Sequence changes in a minibinder for a GreA/GreB domain protein

The target is the transcription elongation factor GreA/GreB C-terminal domain-containing protein of Paenibacillus montanisoli.

Target sequence: MCFMISIEKIWEFTIIVSNINETTLHSTVLIGSRVKLRYEDDDSCESYTVVFPNEAQPELNRISFLSPIGRKLLLSKVMQSHELDIPLGVIKINIEGIQFGG

Starting binder sequence: MKSKRELLKEAFKKMGIKDEKVQEILVDFFEKVDSLEKASELKKEIIEKLFKVVWEDIKKENPNITEEEVKEKIKNKINFIVSLYLLANLQ

Predicted structure:
């Protein structure tokens, strides 16, 4: 994931900052968000926190935004669905809830 | 007309970050970061620099707050800022 510093991208950043609201913070997966997922095959749920790579702790469900799951989750919306490729096949997940900051 | 630094400071002001020392630290961070991997490497250093600037003011307003709680708040702020910039990179 590129972090490009250009006048154009900084200008877009100022626009996003000007338009951000509480609804967006609670409906979009950001770095630091805790994400509740539902697995469609058995209706089980898991919660993950999306973090920086060097802060990942898989045993505590803190996953890097560069991991396969993290890449799909970052910037996703609440109620969005994804298909995950795992060794045993493909599973479908639904984002049921997003909490920023913790 | 406006430089990258000036535009960044305007964005930080709109986020409620009005302290000039805090703004300069954040601008310097953005100027050093060319990848999310680099942002991860510098994150601890930036948290410590920001802590030194804000600690006295925050403790004055919140006498029972701990250093760990303040650093966690700073960490969350950095996460938020980086996330919003990533959104801009998608546009």
């Amino acid at each position: 994931m590129c972090f490009m510093i250009s006048i154009e991208k900084i200008w877009e950043f100022t626009i996003i900052v000007s338009n951000i609201n509480e609804t967006t913070l609670h409906s979009t997966v950001l770095i630091g968000s805790r994400v509740k997922l539902r697995y469609e095959d058995d209706d089980s749920c898991e919660s993950y926190t999306v973090v920086f790579p060097n802060e990942a702790q898989p045993e505590l469900n803190r996953i890097s935004f560069l991991s396969p799951i993290g890449r799909k989750l970052l910037l996703s919306k609440v109620m969005q669905s994804h298909e995950l490729d795992i060794p045993l096949g493909v599973i479908k997940i639904n984002i049921e809830g997003i909490q920023f900051g913790g | 007309m406006k430089s990258k630094r000036e535009l960044l400071k305007e964005a930080f002001k709109k986020m409620g970050i009005k302290d000039e020392k805090v703004q300069e630290i954040l601008v310097d961070f953005f100027e050093k970061v060319d990848s999310l991997e680099k942002a991860s490497e510098l994150k601890k250093e930036i948290i410590e620099k920001l802590f030194k600037v804000v600690w006295e003011d925050i403790k004055k307003e919140n006498p029972n707050i701990t250093e760990e709680e303040v650093k966690e708040k700073i960490k969350n702020k950095i996460n938020f800022i980086v996330s919003l910039y990533l959104l801009a990179n998608l546009q």

All structures and binding effects described here are computed predictions rather than measurements.

What happens when the starting design, the first reference, receives K2R and L7F? Binder Lys2 grazes target Ile7, and binder Leu7, in helix 1, rests on target Ile7 and Ile10. The pair is predicted to be deleterious and is dropped. The variant has no reliable modelled pose, so contacts cannot explain the loss or assign it to either change.

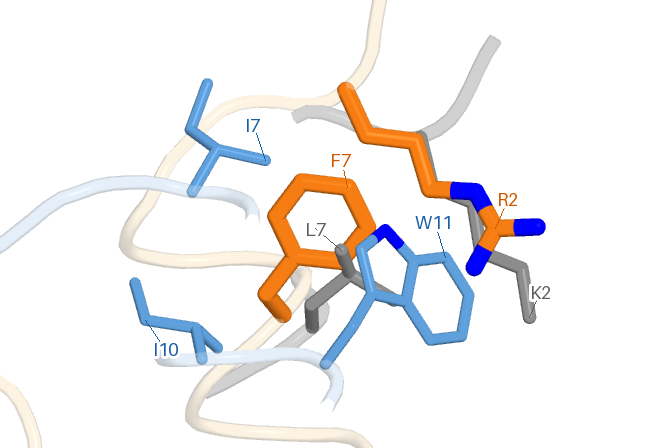
L7F and K2R near target Ile7, Ile10 and Trp11, with old side chains gray, new ones orange and target residues blue. These views use one predicted model apiece and draw its polar contacts as dashes; a bond that most other predictions lack is treated as absent in the text.

How does the binder fare with S35V and N89E? Its loop residue Ser35 brushes target Phe3, while its Asn89, in helix 4, hydrogen-bonds to the backbone of target Met4 and through its own backbone to target Lys9. Predicted affinity falls, and the reference stands. The variant cannot be placed on the target with confidence, and either change could be responsible.

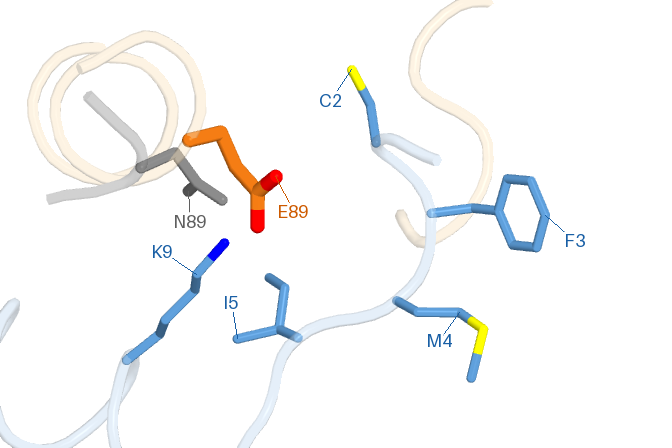
N89E with target Cys2, Phe3, Met4, Ile5 and Lys9.

What do D34E and F80L do together? Binder Asp34, in a loop, lightly touches target Phe3, and binder Phe80, in helix 4, lies against target Ile20, Leu25, Leu30 and Phe100. Predicted affinity rises sharply, and this becomes the reference. Glu34 skims target Cys2 and Phe3, Leu80 keeps only target Phe100, and binder Phe30 gains target Ile5. The smaller leucine may let the helix settle more comfortably, although the round does not separate the two changes.

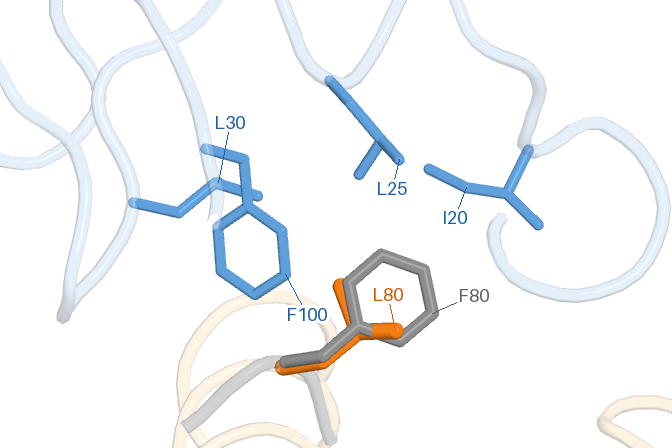
F80L with target Ile20, Leu25, Leu30 and Phe100.

What is the effect of S83W? Binder Ser83, in helix 4, sits against target Leu30 and hydrogen-bonds to the backbone of target Ile31. The change is predicted to be strongly deleterious and is discarded. No dependable pose emerges. Tryptophan removes the hydroxyl and adds a large ring, which probably cannot fit so close to the target's backbone.

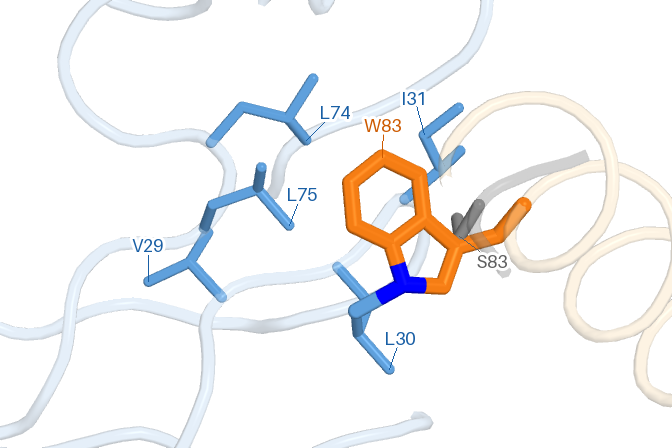
S83W with target Val29, Leu30, Ile31, Leu74 and Leu75.

How do L7Y and L80M compare with the reference? Binder Leu7 now contacts target Ile7, and binder Leu80 contacts target Phe100. The variant is inferior by the score, so both leucines stay. Tyr7 reaches target Ile7, Ile10 and Trp11, and Met80 reaches target Leu25 and Phe100. These added contacts do not explain the loss. Both rounds with an aromatic residue at binder position 7 lose, but neither tests it alone.

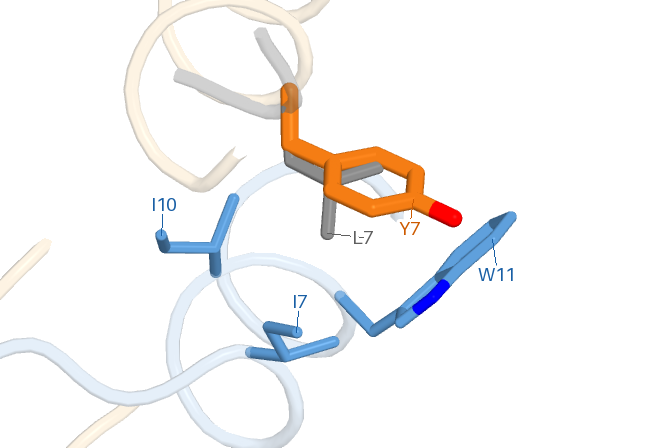
L7Y with target Ile7, Ile10 and Trp11.

What follows from K9L and A88V? Binder Lys9, in helix 1, has no lasting target contact, while binder Ala88, in helix 4, nestles against target Glu12 and Phe13. Predicted affinity falls, and neither change is kept. Leu9 still has no steady partner. Val88 adds packing against target Lys9 and Ile16 and a backbone hydrogen bond to that lysine, but binder Phe12 and Phe30 lose target Phe13 and Phe3, respectively. The branched valine may nudge the surfaces out of register, though K9L could contribute.

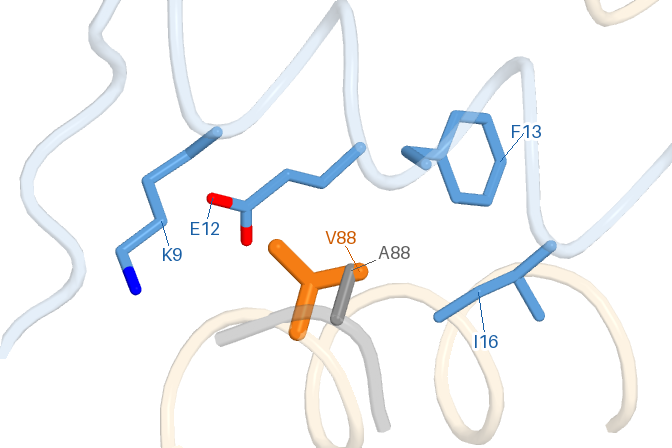
A88V with target Lys9, Glu12, Phe13 and Ile16.

What about A88F on its own? It replaces the same binder alanine, whose methyl group meets target Glu12 and Phe13. By the score, the variant is far inferior, and Ala88 remains. Its pose is too uncertain to supply contacts. Together with the valine round, this suggests room for only a small side chain.

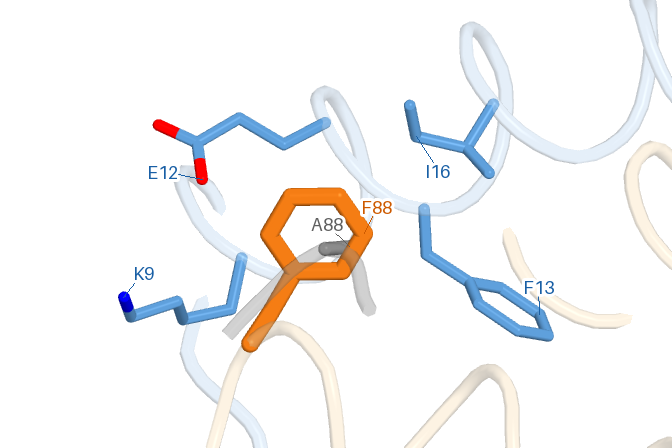
A88F with target Lys9, Glu12, Phe13 and Ile16.

How does helix 3 respond to S40F? In the reference, binder Ser40 touches target Phe52 and Pro53 and hydrogen-bonds to target Asn54. The change is predicted to be deleterious and is not carried forward. Phe40 lies against all three residues but lacks the hydrogen bond. Binder Phe30 also loses target Phe3 and Ile5, and binder Glu37 loses target Leu66, so the ring may disturb packing beyond its own site.

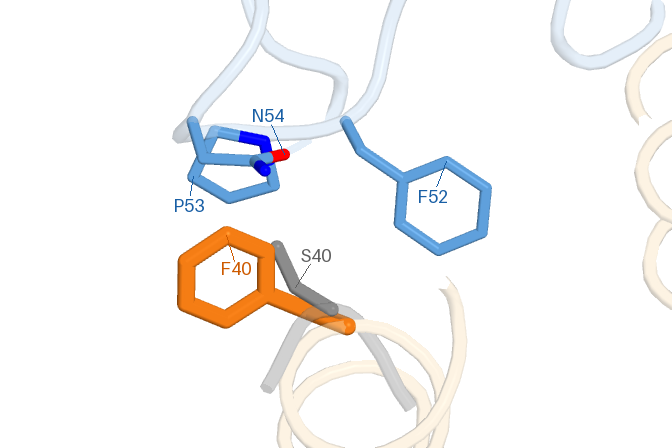
S40F with target Phe52, Pro53 and Asn54.

What comes of combining A39L and N89Q? Binder Ala39, in helix 3, only just reaches target Phe52, and binder Asn89 now leans on target Lys9. The pair is predicted to be beneficial, and both enter the reference. Leu39 contacts target Phe3 and Phe52. Gln89 hydrogen-bonds to the backbones of target Cys2 and Met4, touches target Phe3, and bonds through its own backbone to target Lys9. Leucine plausibly fills a hydrophobic gap while glutamine extends the polar reach, but their shares are not resolved here.

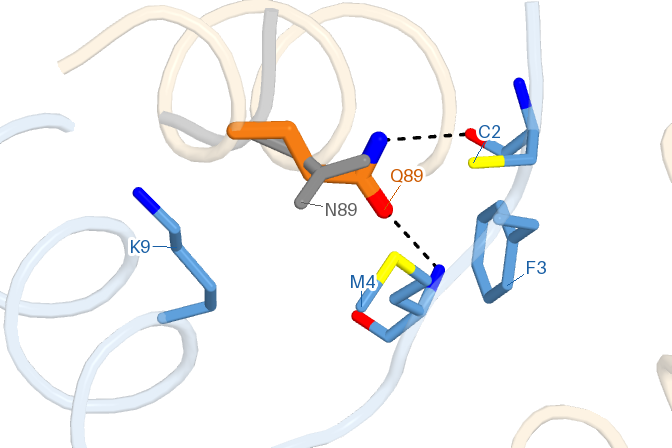
N89Q with target Cys2, Phe3, Met4 and Lys9.

Which way does L84F move the prediction? Binder Leu84, in helix 4, sits among target Phe13, Ile16 and Ile20. Predicted affinity falls, so leucine is retained. Phe84 keeps those partners and adds target Val17, Thr24 and Leu30, while binder Ser40 loses target Phe52. The ring may overfill a site that leucine already suits, though the contacts alone do not show this.

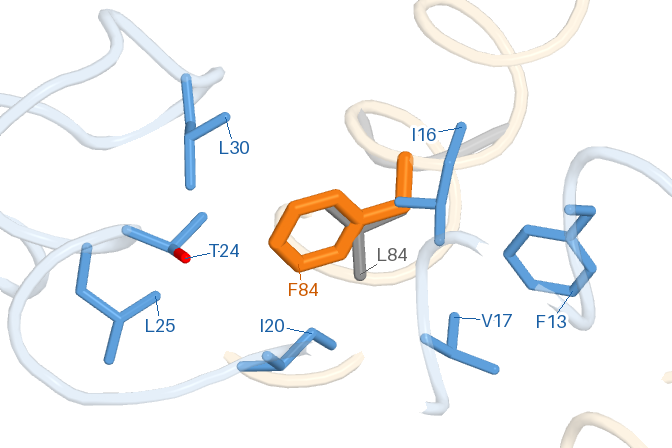
L84F with target Phe13, Ile16, Val17, Ile20, Thr24, Leu25 and Leu30.

What does K43W do? Binder Lys43, in helix 3, lies along target Phe52 and forms a salt bridge with target Glu55. The variant is superior by the score and becomes the reference. Trp43 covers target Phe52, Asn54 and Glu55. Binder Glu34 and Leu36 gain backbone hydrogen bonds to target Phe3 and Met1, and binder Glu37 gains a salt bridge to target Arg71, while binder Ser40 loses its bond to target Asn54. The broad indole and these adjustments seem to outweigh the interactions given up.

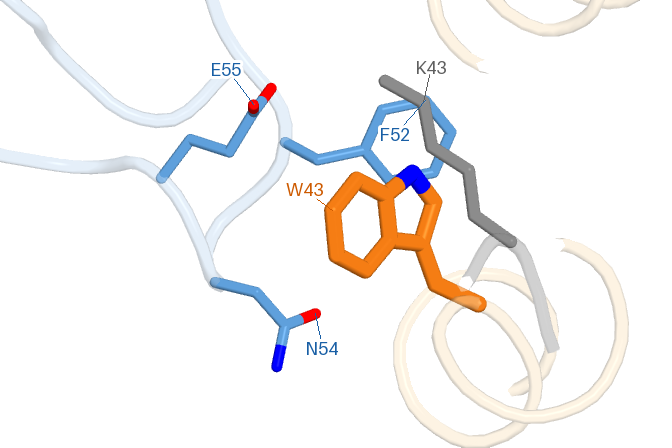
K43W with target Phe52, Asn54 and Glu55.

How does M15A turn out? Binder Met15, in helix 1, rests against target Val17. The change is predicted to be deleterious, and methionine stays. Ala15 still touches that valine, but a methyl group probably buries less of it. Farther away, hydrogen bonds to target Met1 and Cys2 disappear.

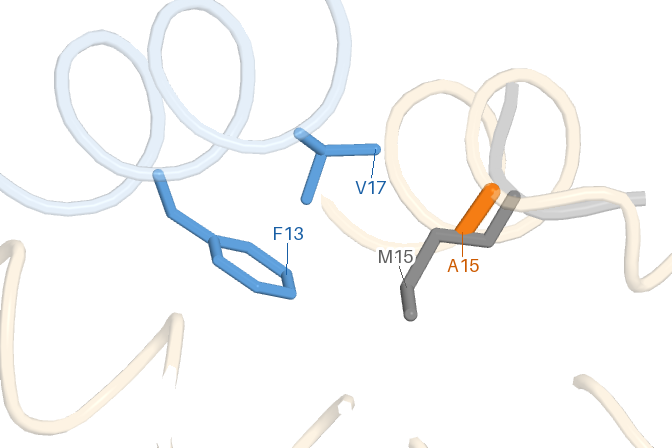
M15A with target Phe13 and Val17.

What happens when S35V is made alone? Binder Ser35, in the loop before helix 3, makes only glancing contact with target Met1, Cys2 and Phe3. Predicted affinity falls steeply, leaving the reference as it is. Val35 grazes the same residues, so its own contacts do not explain the drop, although binder Glu37 loses target Leu66. Serine often caps the start of a helix, and valine may upset that local shape.

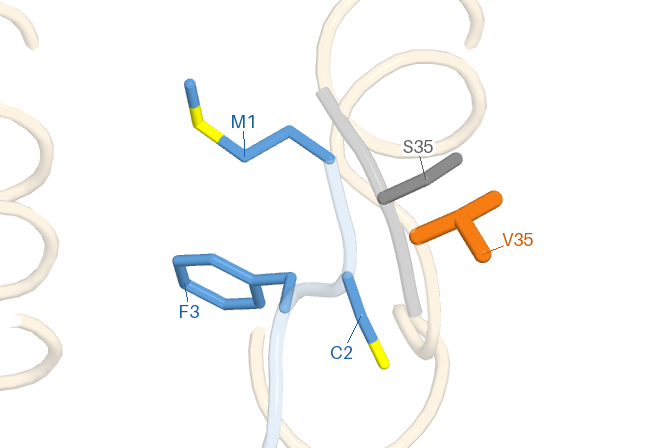
S35V with target Met1, Cys2 and Phe3.

What is the result of Q89G? The side chain of binder Gln89 hydrogen-bonds to the backbones of target Cys2 and Met4 and touches target Phe3, and its backbone bonds to target Lys9. The change is predicted to be neutral, and the reference keeps glutamine. Gly89 merely brushes target Lys9. The glutamine's bonds thus appear to add little overall, which hints that A39L mattered more in their shared round.

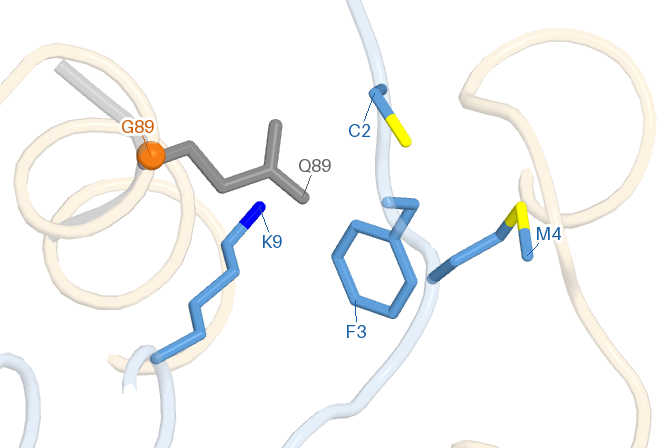
Q89G with target Cys2, Phe3, Met4 and Lys9.

Where does F12K leave the design? Binder Phe12, in helix 1, is in contact with target Phe13. This variant is far inferior by the score and is set aside. No trustworthy pose is obtained. A charged lysine probably suits this hydrophobic patch poorly, and it may also weaken the binder's own core.

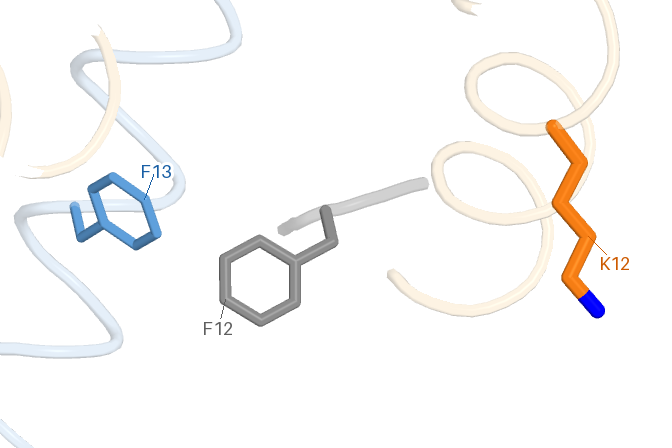
F12K, laid onto the earlier design's pose, with target Phe13.

How does L90Q affect the design? Binder Leu90, at the end of helix 4, lies against target Leu75. Predicted affinity rises, and the change joins the reference. Gln90 keeps that contact, while binder Gln91 loses a backbone hydrogen bond to target Lys9. The contacts do not account for the gain, though a polar side chain may suit a partly exposed helix end.

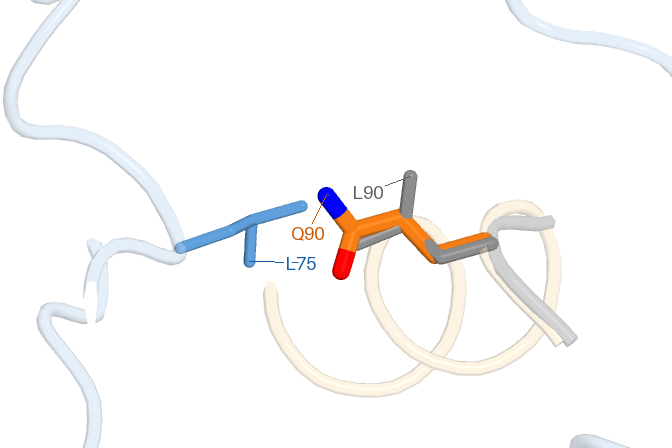
L90Q with target Leu75.

The best design overall carries D34E, A39L, K43W, F80L, N89Q and L90Q. It is far superior to the start by the score, and its interface is predicted with confidence.

Final binder sequence: MKSKRELLKEAFKKMGIKDEKVQEILVDFFEKVESLEKLSELWKEIIEKLFKVVWEDIKKENPNITEEEVKEKIKNKINLIVSLYLLAQQQ

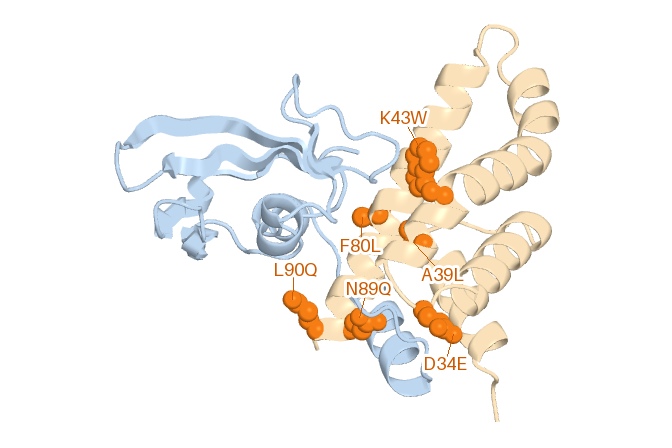
The whole final complex, with the target pale blue, the binder pale orange and side chains that differ from the start as orange spheres.

The predictions favor a binder that covers this target's hydrophobic surface with closely fitted side chains. In binder helix 1, they favor aromatic Phe12 against target Phe13 and the long Met15 against target Val17. Helix 3 accepts added bulk at particular places: binder Trp43 over target Phe52, Asn54 and Glu55, and probably binder Leu39 against target Phe3 and Phe52. Serine is preferred at binder positions 35 and 40.

Binder helix 4 carries much of the modelled interface. It does best with Ser83 bonding to the backbone of target Ile31, a small Ala88, leucine at 84 and probably at 80, and polar Gln90, while position 89 tolerates losing its side chain. Its Tyr85 touches a broad patch from target Phe3 to Phe13 but is never varied. The predictions argue against aromatic rings at binder positions 40, 83, 84 and 88, lysine at 12, alanine at 15 and valine at 35, and against assuming that more contacts mean a better fit.